Engineer: The target is an OmpA family protein from Gammaproteobacteria: MKKNYLIVSIASLFLTACAGNSTHRWCPPTKVTEQELSAPVVYEEIAIELSADTLFKFNKSSINDLLPNGKKELDNVVTQLMSSHINVKQIDITGHTDRLGSEQYNYKLGMQRAETIRNYLKNNGINNNINISSQGNSQPVTTSCNDVNSKAMLIACLQPDRRVTLNIIGVKDIQIN

The starting design is a 63-residue minibinder: SYFDTPEALRRIRIVFEQAVEDPKENAEDILDMISDLAGSKNPAARELAREILRKYRRKLAEL

Where do they meet?

Analyst: The binder's first helix lies against target Asp53, the Phe56 to Phe58 loop, Leu67 and a helical stretch from Ile155 to Pro160. Its opening loop and second helix gather around target Met153. All structures and binding outcomes here are computed rather than measured. Each trial is compared with the parent, the best design so far.

Engineer: Would the variant with I14L and E21R be expected to bind less well than the parent?

Analyst: Yes, far weaker binding is predicted. In the binder's first helix, Ile14 rests against target Asp53 and Gln159, and Glu21 against target Leu67. The variant has no reliable pose, and neither mutation can be singled out.

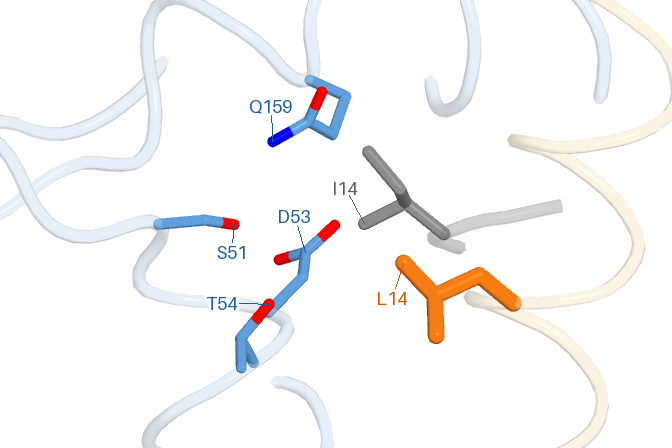
I14L, with the old side chain gray, the new one orange, and target Ser51, Asp53, Thr54 and Gln159 blue. Here and below, any dashes link polar atoms that lie close in one sampled model; only those that persist from model to model count as bonds in the text.

Engineer: Does R11K with Q18W enhance binding?

Analyst: No, it sharply reduces predicted binding. Both original first-helix residues hydrogen-bond to the target backbone, Arg11 at Cys157 and Gln18 at Phe56. Lysine may fall short or tryptophan may crowd the loop, but the variant's placement is too uncertain to tell.

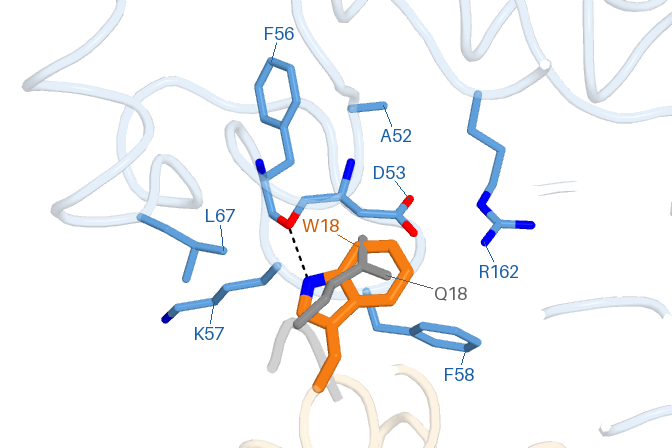
Q18W beside target Asp53, Phe56, Lys57 and Phe58.

Engineer: With I14Y, does the binder become less sticky?

Analyst: Yes, it is predicted to be much less sticky, with no dependable pose. The space binder Ile14 fills beside target Asp53 and Gln159 may be too tight for an aromatic ring.

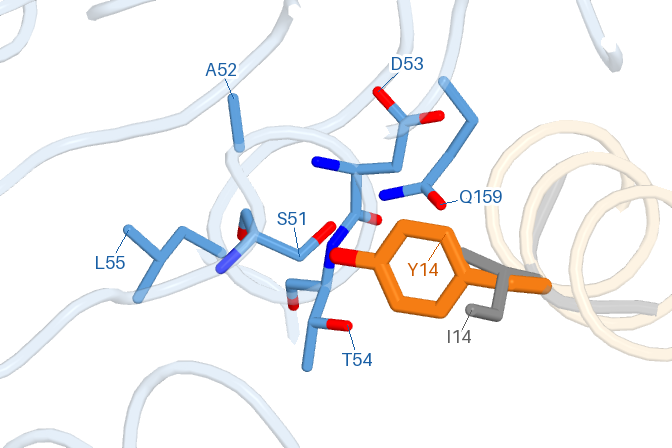
I14Y laid onto the parent's pose, near target Asp53, Thr54 and Gln159.

Engineer: Is binding preserved, improved or reduced following S1M with F3Y?

Analyst: Greatly reduced, in the prediction. In the binder's opening loop, Ser1 only grazes target Asp147, while Phe3 lies against target Val148, Met153 and Cys157. An added hydroxyl might suit that nonpolar patch poorly, though the pose is unresolved and S1M could contribute.

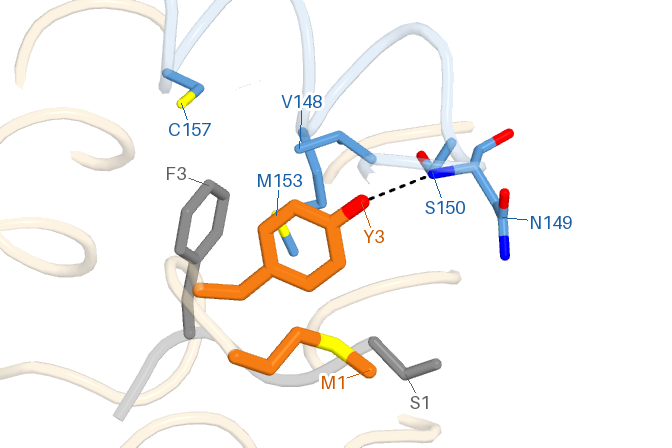
F3Y and S1M with target Val148, Met153 and Cys157.

Engineer: Is the variant with S1N and V15M a poorer binder than the parent?

Analyst: Yes, it is modelled as far poorer, without a trustworthy pose. Binder Val15, on the first helix, nestles against target Ile155, Ala156 and Gln159. A longer methionine may overfill that space, but its effect is not separated from that of the peripheral S1N.

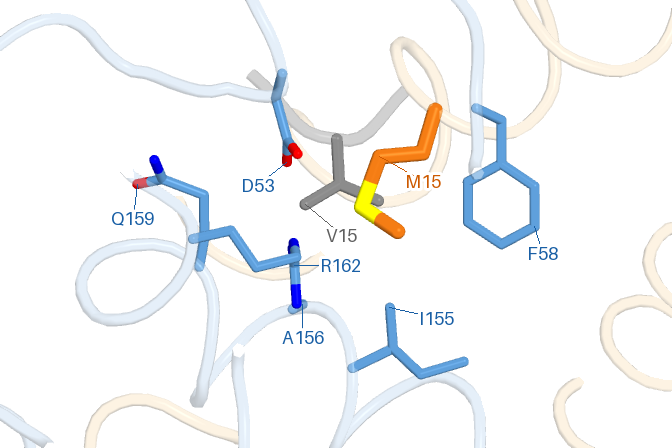
V15M among target Phe58, Ile155, Ala156 and Gln159.

Engineer: What is your verdict on E21L: a help, a hindrance or neither?

Analyst: A large predicted hindrance. Binder Glu21 leans on target Leu67, which would seem a reasonable partner for leucine, yet the variant cannot be placed reliably. That contact does not explain the loss. The negative charge may matter, with target Lys57 nearby.

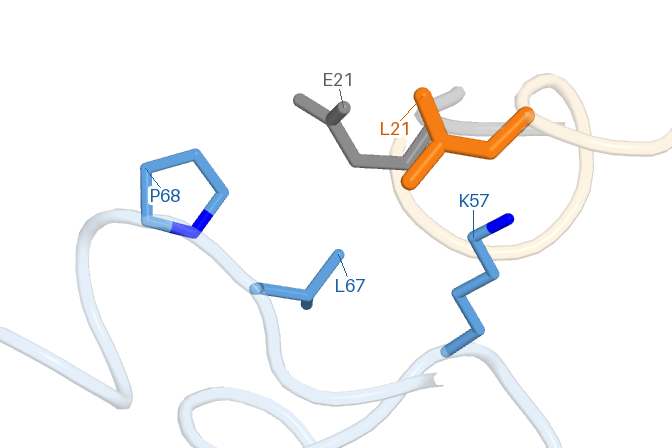
E21L near target Lys57, Leu67 and Pro68.

Engineer: Should one expect F3V to bind less well than the parent?

Analyst: Yes, much weaker binding is expected, and the pose becomes uncertain. Valine is hydrophobic but probably cannot span target Val148, Met153 and Cys157 as the binder's phenyl ring does in this parent.

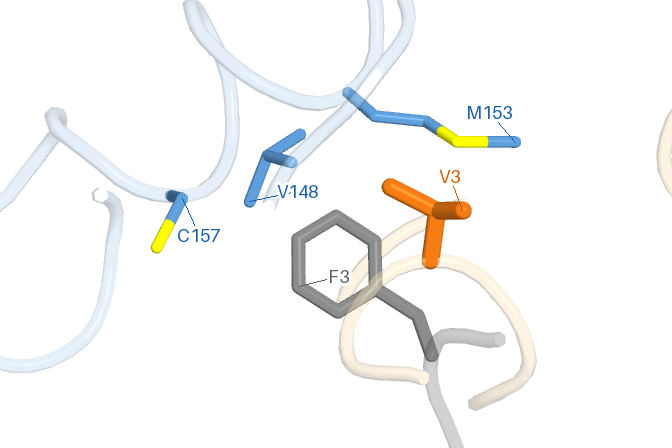
F3V facing target Val148, Met153 and Cys157.

Engineer: Does D29G enhance binding?

Analyst: Yes, it greatly enhances predicted binding, and this variant becomes the parent. Asp29, on the binder's second helix, skims target Lys151, Ala152 and Ile155; glycine just brushes Ala152. Since glycine adds no packing, the gain plausibly comes from removing a carboxylate, which is costly to shield from water beside nonpolar side chains.

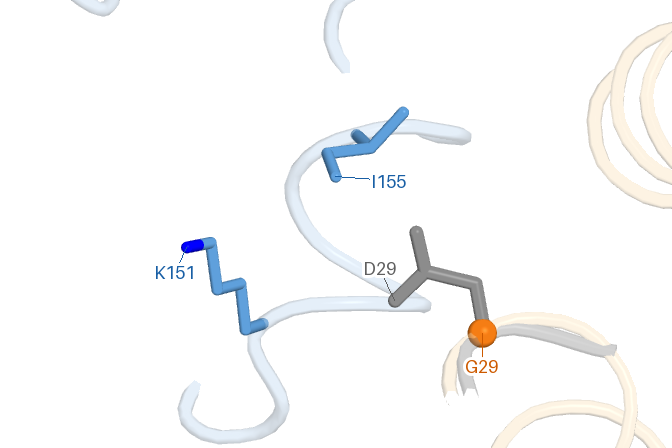
D29G beside target Lys151 and Ile155.

Engineer: With R11M and V15Y, does the binder become less sticky?

Analyst: Yes, far less sticky by prediction, and no clear pose emerges. Methionine cannot reproduce binder Arg11's hydrogen bond to target Cys157, and tyrosine may be too large for valine's place against target Ala156 and Gln159. Either could be responsible.

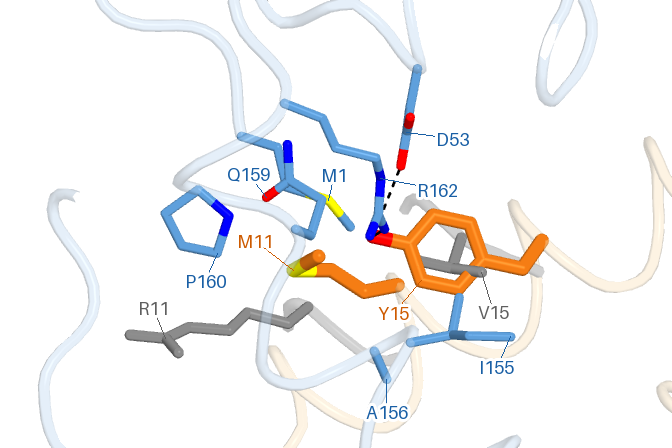
R11M and V15Y with target Ala156, Gln159, Pro160 and Arg162.

Engineer: Is binding preserved, improved or reduced following Q18F?

Analyst: Predicted binding is severely reduced. Binder Gln18 fits among target Asp53, Lys57, Phe58 and Leu67 while bonding to the Phe56 backbone. Phenylalanine brings more bulk and no side-chain hydrogen bonding, a likely mismatch, although its own contacts cannot be assigned.

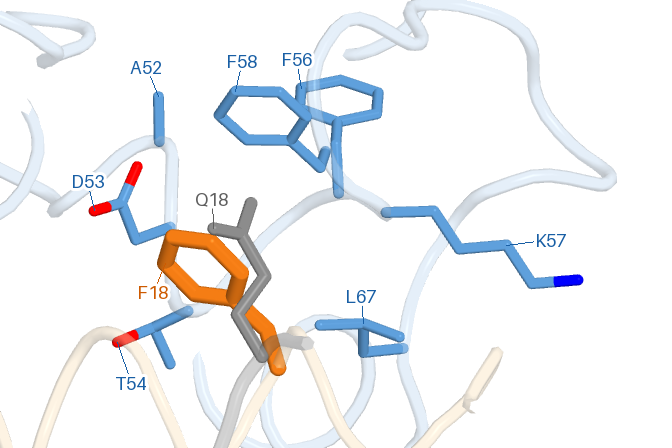
Q18F laid onto the parent's pose, among target Asp53, Phe56, Lys57 and Phe58.

Engineer: Is the Q18Y variant a poorer binder than the parent?

Analyst: Yes, it is predicted to be far poorer, again lacking a reliable pose. A hydroxyl does not rescue the ring, which suggests that size or shape is the difficulty beside the target's Phe56 loop.

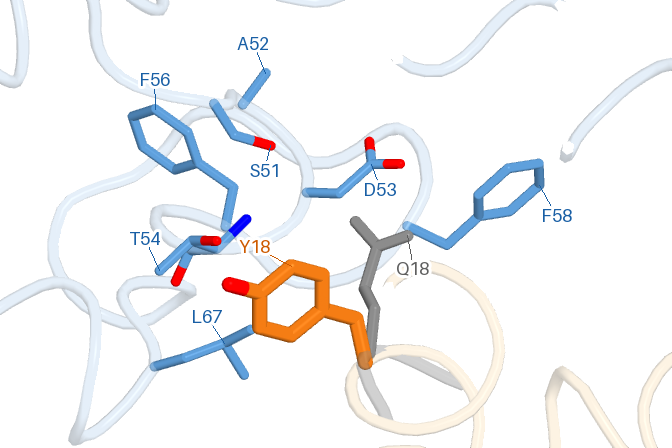
Q18Y laid onto the parent's pose, near target Asp53, Phe56, Phe58 and Leu67.

Engineer: Is Q18S a help, a hindrance or neither?

Analyst: A predicted help, and it is carried forward. Serine gives up glutamine's contact with target Leu67 and its bond to Phe56, but still meets Asp53, Lys57 and Phe58, and its backbone now hydrogen-bonds to that of Phe58. Binder Val15 and Ala19 also gain contact with target Phe58, and binder Glu21 with target Lys57. The smaller residue seems to let the helix settle closer to the loop.

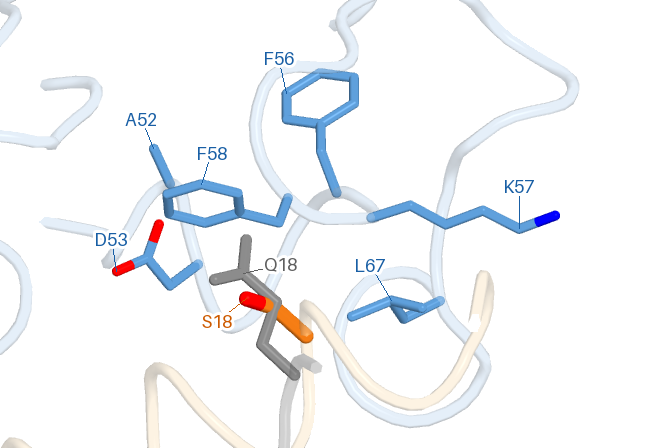
Q18S with target Asp53, Phe56, Lys57, Phe58 and Leu67.

Engineer: Is weaker binding predicted for F3M with D22M?

Analyst: No, comparable binding is expected, so the parent stays. In this parent, binder Phe3 rests only on target Met153, and methionine does likewise. In the loop between the binder's helices, Met22 lies along target Lys57 and Lys60, which Asp22 hardly reaches. Binder Ser18 gains hydrogen bonds to the target's Phe56 and Phe58 backbone, while binder Ala19 loses Phe58. These changes may offset one another.

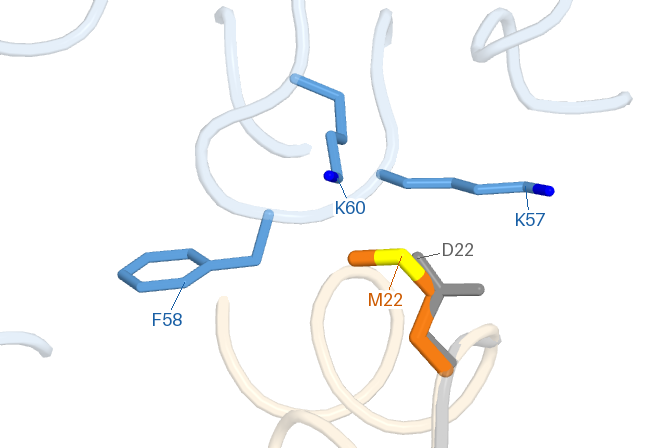
D22M beside target Lys57, Phe58 and Lys60.

Engineer: Does V15Q strengthen binding?

Analyst: No, computed binding falls steeply, leaving no credible pose. Binder Val15 now sits among target Phe58, Ala156 and Gln159. Glutamine is longer and more polar, and probably fits that close space badly.

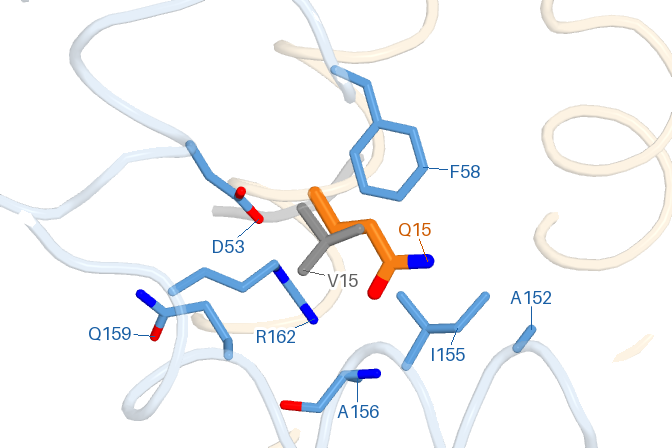
V15Q among target Phe58, Ala156, Gln159 and Arg162.

Engineer: Does S18P make the binder less sticky?

Analyst: Yes, much less sticky in the prediction. Proline only grazes target Asp53 and Leu67, and serine's backbone bond to target Phe58 disappears. Binder Ile12, Ile14 and Val15 also lose target Ala156, Asp53 and Phe58, respectively. Proline lacks a backbone amide hydrogen and tends to distort helices, which could explain why the damage spreads.

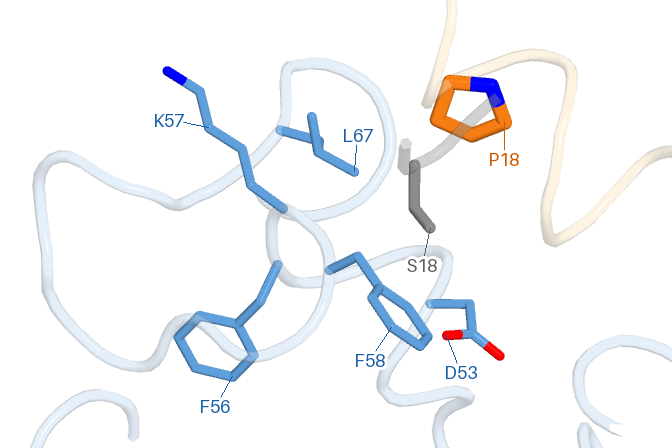
S18P near target Asp53, Phe58 and Leu67.

Engineer: Is binding preserved, improved or reduced following V15T with G29L?

Analyst: Predicted binding is improved, and both mutations enter the parent. Threonine, similar in shape to valine, keeps target Ala156 and gains a hydrogen bond to Arg162, while giving up Phe58 and Gln159. Binder Leu29 fills space against target Phe58, Ala152 and Ile155, where glycine offers almost nothing. Binder Ser18 adds bonds to the target backbone at Asp53, Phe56 and Phe58, although binder Arg11 loses target Ala156 and binder Met33 loses target Ala152. Both new side chains look well matched, but neither can take the credit alone.

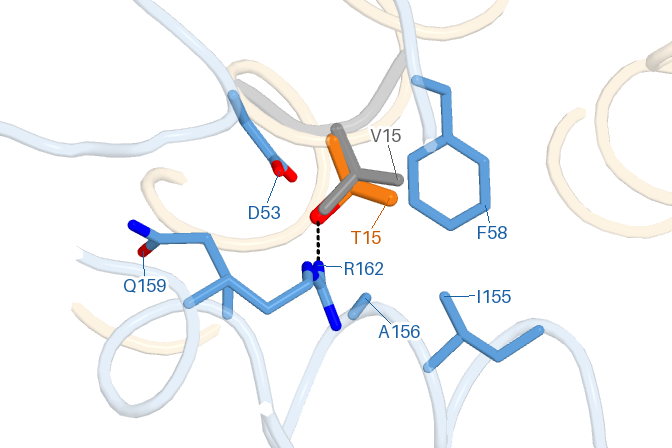
V15T with target Phe58, Ala156, Gln159 and Arg162.

Engineer: Is the R11Q variant a poorer binder than the parent?

Analyst: No, it is modelled as about equivalent, and the parent is kept. Glutamine retains target Pro160 but loses arginine's contacts with Cys157 and Gln159, including the backbone bond. Elsewhere, binder Tyr2 gains a hydrogen bond to the target's Ala156 backbone and binder Asp22 a salt bridge with target Lys57, while binder Ser18 loses its bond to target Asp53. The gains may compensate for the losses.

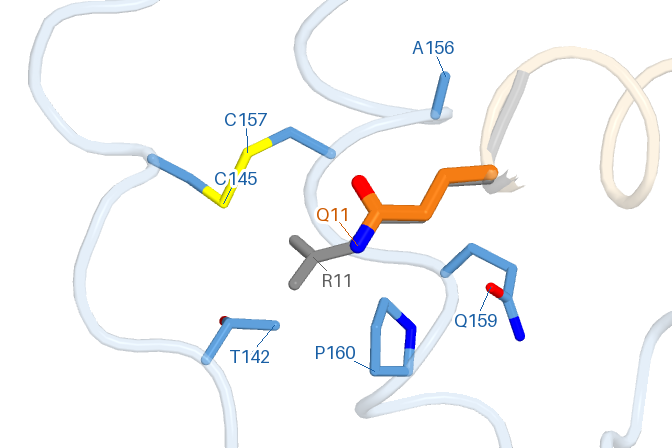
R11Q beside target Cys157, Gln159 and Pro160.

Engineer: What is your verdict on F3P with D32E: a help, a hindrance or neither?

Analyst: Neither, really, as predicted, so neither mutation is kept. Proline keeps only a faint touch on target Met153, while Glu32, on the binder's second helix, meets target Ala152 more fully than the shorter aspartate. Binder Ser18 again loses its bond to target Asp53. The ring at position 3 appears dispensable here, though D32E could mask a cost.

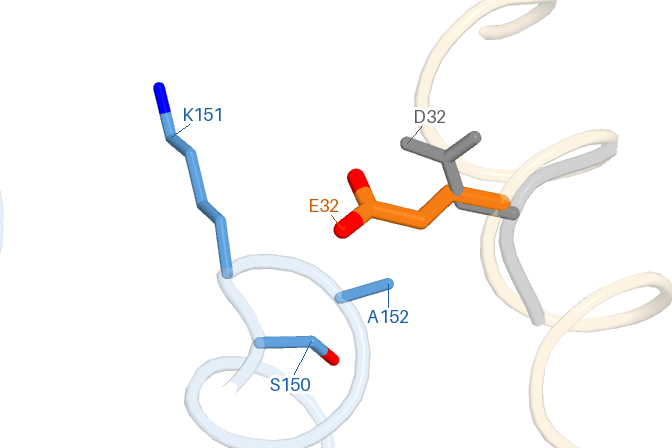
D32E near target Ser150, Lys151 and Ala152.

Engineer: Which design is best overall?

Analyst: The one carrying V15T, Q18S and D29L relative to the start, with far better predicted binding and a confidently modelled interface: SYFDTPEALRRIRITFESAVEDPKENAELILDMISDLAGSKNPAARELAREILRKYRRKLAEL

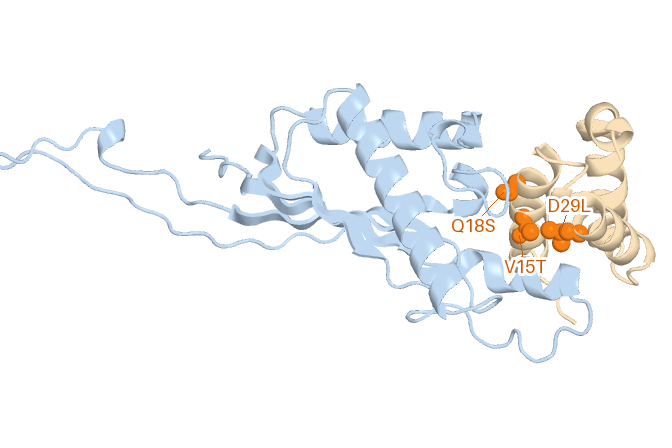
The whole final complex, with the target pale blue, the binder pale orange and side chains that differ from the start as orange spheres.

Engineer: What does this target want from a binder?

Analyst: The predictions favor compact side chains where the first helix meets the target. At binder position 18, they favor serine, which bonds to the target backbone around Phe58, and disfavor aromatic rings and proline. At 15, they favor a small branched residue against target Ala156, with threonine also reaching Arg162. Every variant with a longer residue there fares much worse, although only glutamine is tested alone.

At binder position 29, they favor removing aspartate. Glycine suffices for a large gain, and the best design has leucine against target Phe58, Ala152 and Ile155, paired with Thr15. They also favor keeping binder Ile14 against target Asp53 and Gln159, and binder Glu21 by target Lys57 and Leu67, avoiding tyrosine at 14 and leucine at 21.

Binder Tyr2, Phe3, Ile12 and Met33 provide nonpolar cover for target Met153, while binder Asp36 hydrogen-bonds to target Ser150 and binder Glu25 pairs with target Lys60. Of these, only Phe3 is varied. Replacing it with valine is predicted to be costly in the starting design, yet changes there and at binder Arg11 are tolerated in later parents, so the value of a contact seems to depend on how well the rest of the interface fits.